A nanobody against toluene-4-monooxygenase system protein B

The binder covers a largely hydrophobic surface of toluene-4-monooxygenase system protein B, from Actinomycetes, made up of strands, nearby loops and part of a helix. All structures and binding effects described here are predictions rather than measurements, and they may be mistaken.

Target sequence: MALLPLTALFEGDVLELLIPVDDADSVETVTAAIAHHVVGHRVAHRDAPIRLRHNGNVLDPHATIGASGVGPLDHVEAFYD

Starting nanobody: QVQLVETGGGLVQAGGSLRLSCAASGRSISDFFMAWFRQAPGTEREFVALITILGRTFYADSVKGRFVISRDNDKNMAYLQMNSLKSEDTAIYYCGAIEAVYLGGGVYALGERYWGQGTQVTVSS

Folding the sequences together gives this model.
């Protein structure tokens, strides 16, 4: 397992984050980690699933982040689906 | 405003070593991630290494085990030790400073980014 630094922006937030994740983490786990720092602070909670986008493509929440084509310091976007 | 000047580039034989230095002025680097990127002709700038404010390091897969990033906040310097150099490492190397605020749990909010003008590294076979 290897540490993967990502930059992330939650749709509607103004602060870009740097977040280190495990490359074996699921996309769902990474998405939740991003949301933890944003939802209820700068973006309102919504009763809807949150998804992750990389290079315009919505990632499979059950795949690992490392197998999803996401490399070090790549930019991902989190958003309510 | 932060100004960054890279030194230590040059011509080196494959298998050799170089140490790049990045001198910062204007502000202390204690509030900044320090990073190295590189760009070979006809390619986009690629990530090489990053060191956080707290000293955690990250490397591109292509340089892991060969390159070591470090910082000296007292001297306002960042460094890249490059060992076991390959022809594929030939590029202009850019130092970067990325303002960051720690949020907890290993996570930072990112701010302004500053770049140097670069230093050429050429690895001959």

Numbering is sequential along each chain, following no antibody scheme. At the start, the binder's CDR3 forms backbone hydrogen bonds from Y108 to target L18 and from L110 to target E16, while its V107 meets target I19 and H37. Binder F58 lies against target L3 and P5, and binder F47 against target P72 and L73. Each design is compared with the parent, the best design up to that point.

The first design, G55R, replaces a CDR2 glycine that has no lasting contact with the target. Its rank is unchanged. The arginine finds no partner either, and neighbouring R56 loses its contact with target L3 at no evident cost.

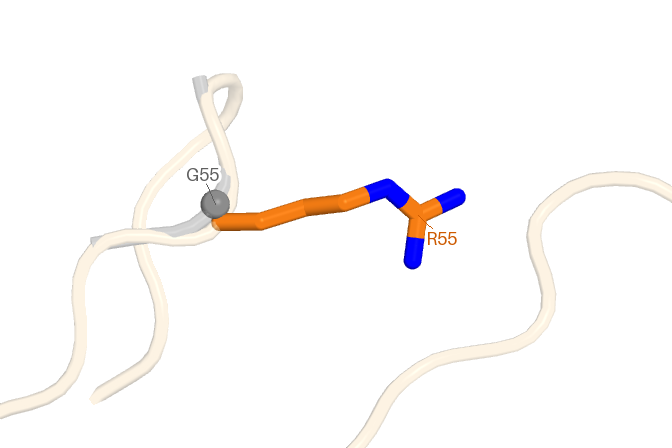
G55R has no target residue near enough to draw; close-ups show old side chains in gray, new ones in orange and target residues in blue. Throughout, dashed lines are the polar contacts of just the one model drawn; the text follows the consensus of the predictions, so the two can differ.

L110Q alters a CDR3 leucine that rests against target T7, E16, L17 and L18. The design ranks level with the parent. Glutamine keeps the backbone bond and the contacts with E16 and L18. Binder R113 loses its salt bridge to E16, while binder I98 and Y108 gain contacts with target L73 and L18, so losses and gains may cancel.

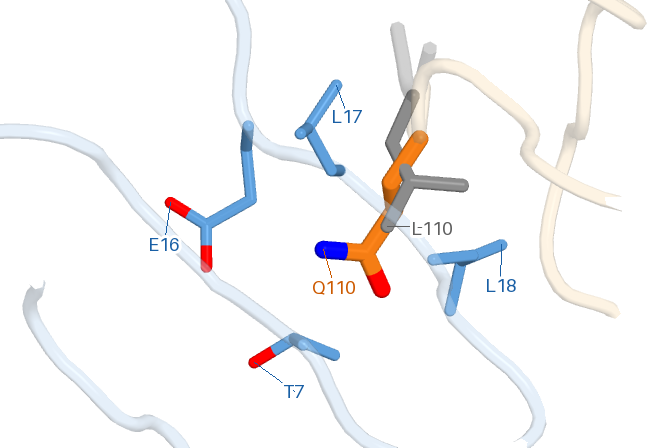
L110Q with target T7, E16, L17 and L18.

G106V+Y108V changes a glycine that grazes target L18 and P20, along with the tyrosine bonded to L18. This design ranks far worse, and the complex can no longer be placed reliably. Two beta-branched residues might distort this stretch of CDR3, but their effects cannot be separated.

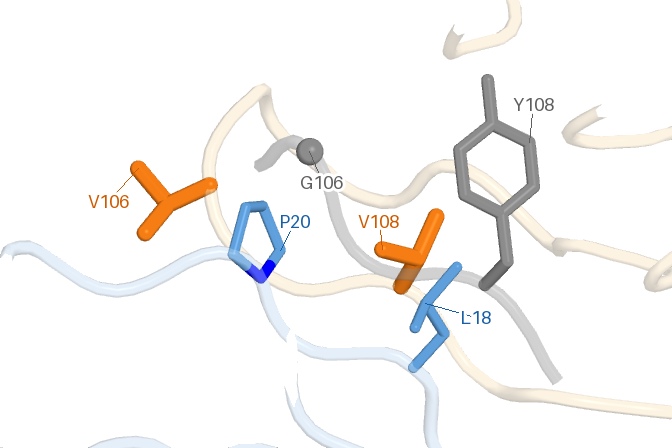
G106V+Y108V with target L18 and P20.

In L103K+A109L, both original CDR3 residues make only light contact, L103 with target L17 and A109 with target L15, E16 and L17. The result is a far worse rank and an uncertain binding arrangement. A charge beside the target's leucines could be responsible, as could added bulk between the two hydrogen-bonded binder residues.

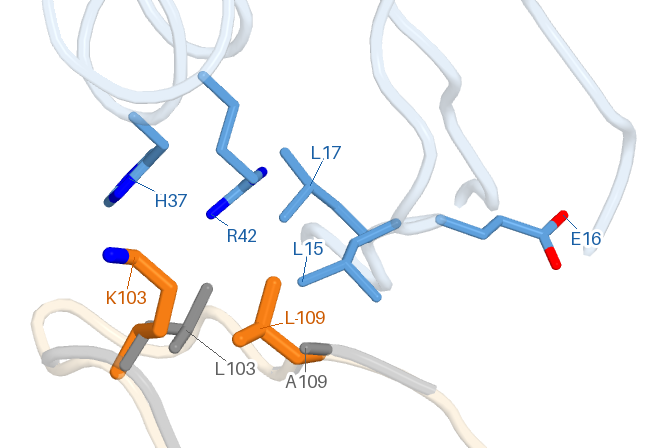
L103K+A109L with target L15, E16, L17, H37 and R42.

R56K shortens the CDR2 arginine that leans on target L3. The ranking stays much the same. Lysine keeps the positive charge and only brushes L3, suggesting that the arginine's closer contact contributes little.

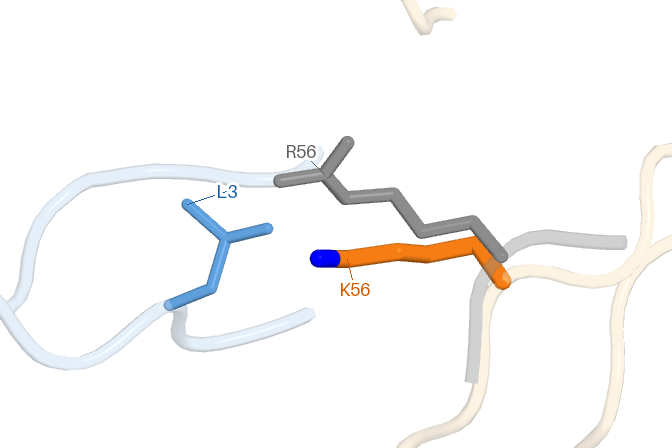
R56K with target L3.

S28T adds a methyl group to a CDR1 serine with no persistent target contact. It ranks neither better nor worse. Threonine also stays clear of the target, as expected of a conservative edit outside the interface.

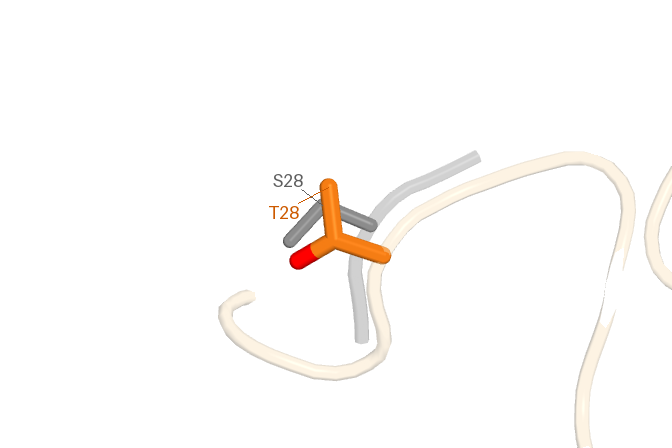
S28T, with no target residue close enough to show.

T52D+E112D edits one residue in CDR2 and one in CDR3, neither regularly touching the target. The design ranks better and becomes the parent. The aspartates make no steady contacts themselves, but binder Y108 now lies against target L18, and binder R56 loses its contact with target L3. Both shifts have already appeared without benefit, so the contacts do not explain the gain, and neither edit can be credited alone.

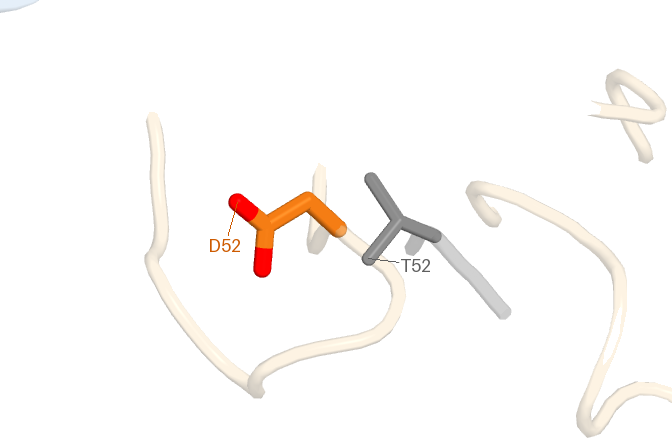
T52D, with no target residue within drawing range.

V107I+R113N enlarges the valine lying against target L17, I19 and H37, and replaces an arginine that in this parent only skims target E16. It ranks worse. Isoleucine keeps all three partners, whereas asparagine has none. Losing a positive charge near E16 is a plausible cause, although the isoleucine may share the cost.

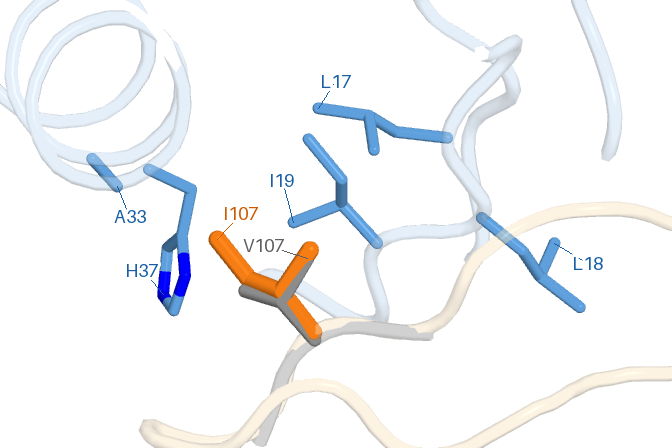
V107I with target L17, L18, I19, A33 and H37.

L103F+Y108K changes a leucine lightly touching target L15, L17 and H37, and the tyrosine that now lies against target L18 and P20. The design ranks far worse, with no dependable model of the complex. Lysine may suit that nonpolar patch poorly, or phenylalanine may crowd the loop.

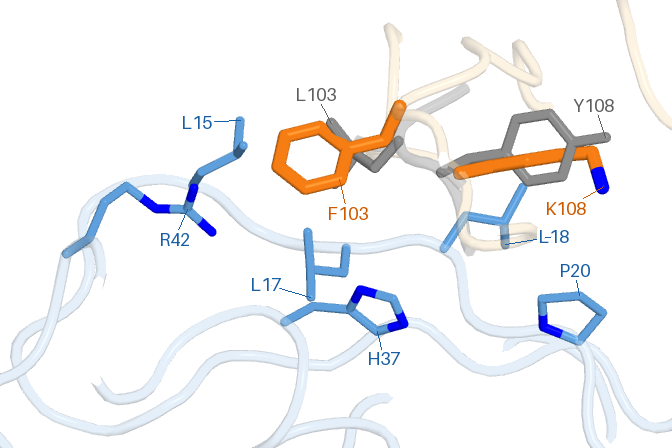
L103F+Y108K with target L15, L17, L18, P20, H37 and R42.

F33Y adds a hydroxyl to the CDR1 phenylalanine resting on target L18. The rank is far worse. Tyrosine still meets L18, so the contacts offer no explanation. Possibly the hydroxyl lacks room, or is buried without a hydrogen-bond partner.

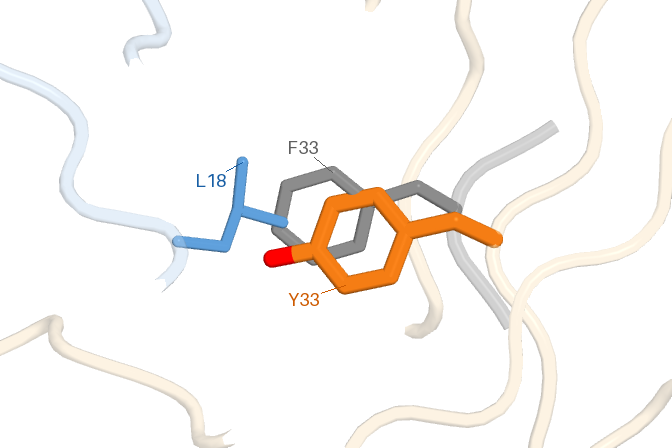
F33Y with target L18.

A100G removes the methyl group of a CDR3 alanine that grazes target L18. The design ties with the parent. Glycine keeps a similarly faint contact, so the methyl seems dispensable.

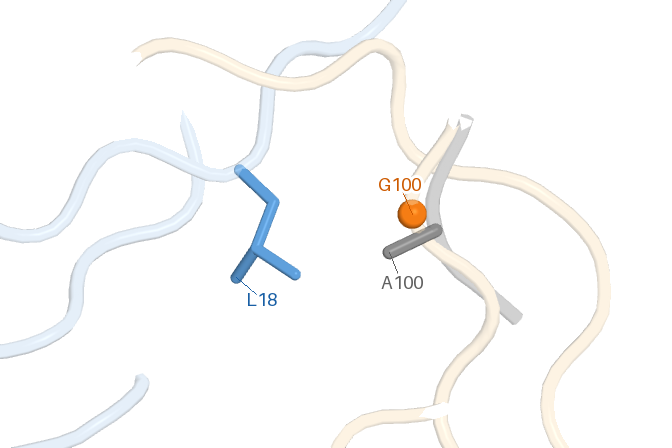
A100G with target L18.

V107I+L110R pairs an edit of the valine against target L17, I19 and H37 with one of the leucine against target T7, E16 and L18. The rank is essentially unaltered. Isoleucine additionally reaches target A33. Arginine retains the backbone bond to E16 and adds a salt bridge to it, but gives up T7 and L18, and binder Y108 also lies less closely against L18. The new ionic contact may offset the lost hydrophobic ones.

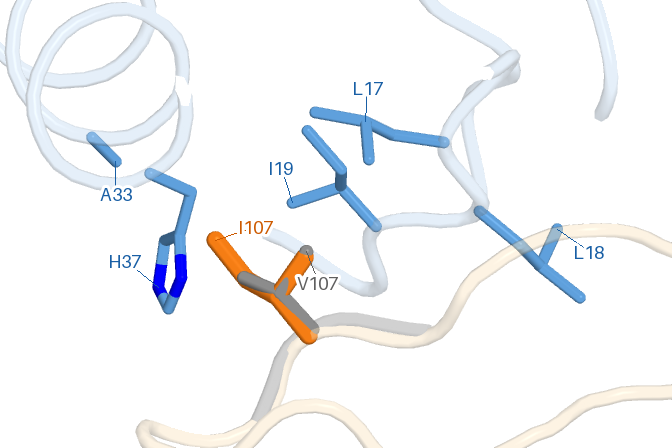
V107I with target L17, L18, I19, A33 and H37.

F33I+G55R replaces the ring on target L18 and the CDR2 glycine that lacks a target partner. This design ranks better, and both edits pass into the parent. Isoleucine only brushes L18, arginine remains without steady contact, and binder L110 loses target T7. Since G55R alone was neutral in the starting design, F33I is the likelier contributor, though it is never tested singly. A smaller nonpolar residue may relieve crowding, which would also fit the result with tyrosine.

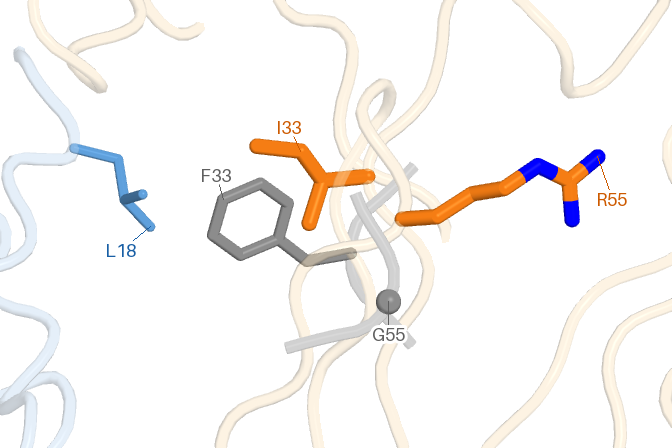
F33I+G55R with target L18.

R56M+Y108T changes an arginine now just grazing target P20, and the tyrosine that meets target L18 through both a backbone bond and nonpolar contact. It ranks worse than the parent. Methionine lightly touches target L3. Threonine preserves the hydrogen bond but loses the close fit against L18, which may account for the decline.

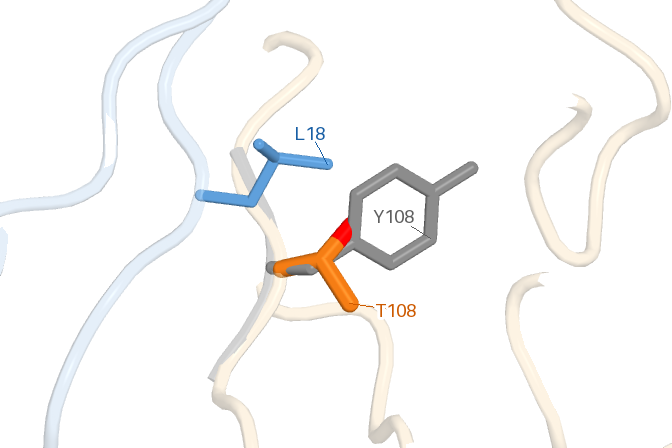
Y108T with target L18.

R56M alone replaces the same arginine at the edge of target P20. The design ranks better and is carried forward. Methionine again makes only slight contact with target L3, so the gain may come from removing a positive charge beside a nonpolar surface, consistent with lysine bringing no benefit. The comparison also assigns the preceding design's loss to Y108T: the backbone bond alone does not make up for the ring.

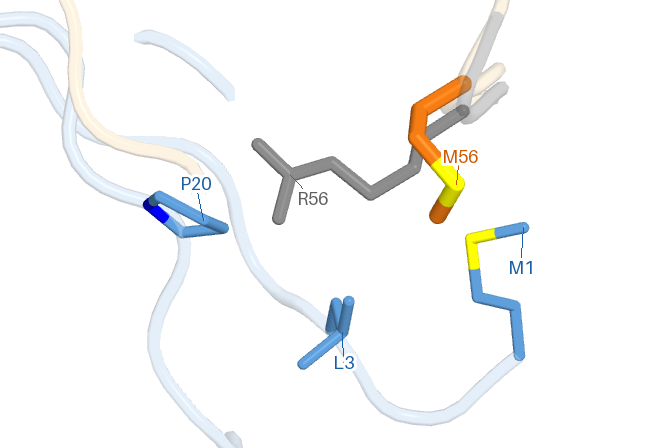
R56M with target M1, L3 and P20.

G106A+R113N edits the glycine beside target L18 and P20, and the arginine that in this parent forms a salt bridge with target E16. It ranks far worse, and no trustworthy binding arrangement emerges. R113N was part of a milder loss earlier, and both designs replacing G106 fare very poorly, so the loop may need glycine's small size or flexibility. Neither edit is isolated, however.

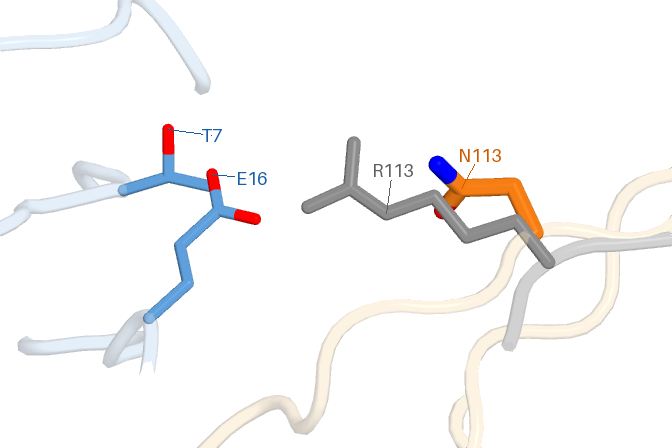
R113N with target T7 and E16, the variant superimposed on the parent's pose.

The best design overall carries F33I+T52D+G55R+R56M+E112D. It ranks far better than the starting nanobody, and its interface is predicted with confidence.

Final sequence: QVQLVETGGGLVQAGGSLRLSCAASGRSISDFIMAWFRQAPGTEREFVALIDILRMTFYADSVKGRFVISRDNDKNMAYLQMNSLKSEDTAIYYCGAIEAVYLGGGVYALGDRYWGQGTQVTVSS

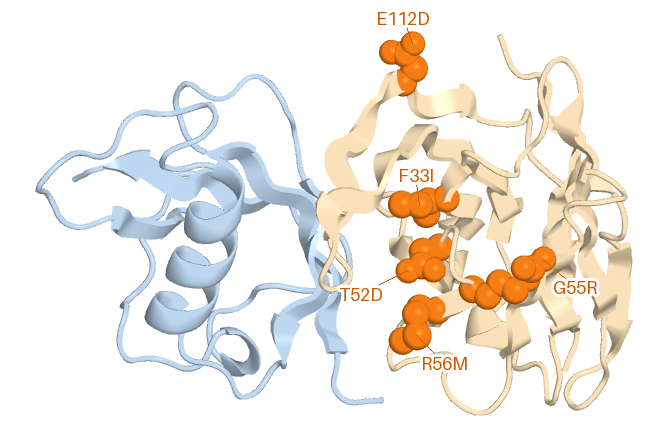
The final complex, with the target in pale blue, the binder in pale orange and side chains that differ from the start as orange spheres.

For this target, the predictions favor a CDR3 that hydrogen-bonds through the backbone of positions 108 and 110 to target L18 and E16, surrounded by hydrophobic contacts. Binder position 107 suits an aliphatic side chain against target L17, I19 and H37, and position 108 favors tyrosine over threonine against L18. Position 110 is more permissive, accepting glutamine or, alongside V107I, arginine. Binder R113 supplies a charge for target E16, although designs with L110Q show that this salt bridge can lapse without a net cost. Outside CDR3, binder F58 covers target L3, P5 and P20, while binder F37, F47 and L50 gather around target L73, with F47 also meeting P72. These four residues are never varied, so their importance is inferred from the model alone.

At the margins, the predictions favor nonpolar binder residues, with methionine at 56 and probably isoleucine at 33, and they favor the aspartate pair at 52 and 112 for reasons that remain unclear. They argue against tyrosine at 33 and threonine at 108. With less certainty, because the edits come in pairs, they also argue against replacing binder L103, G106, A109 or R113.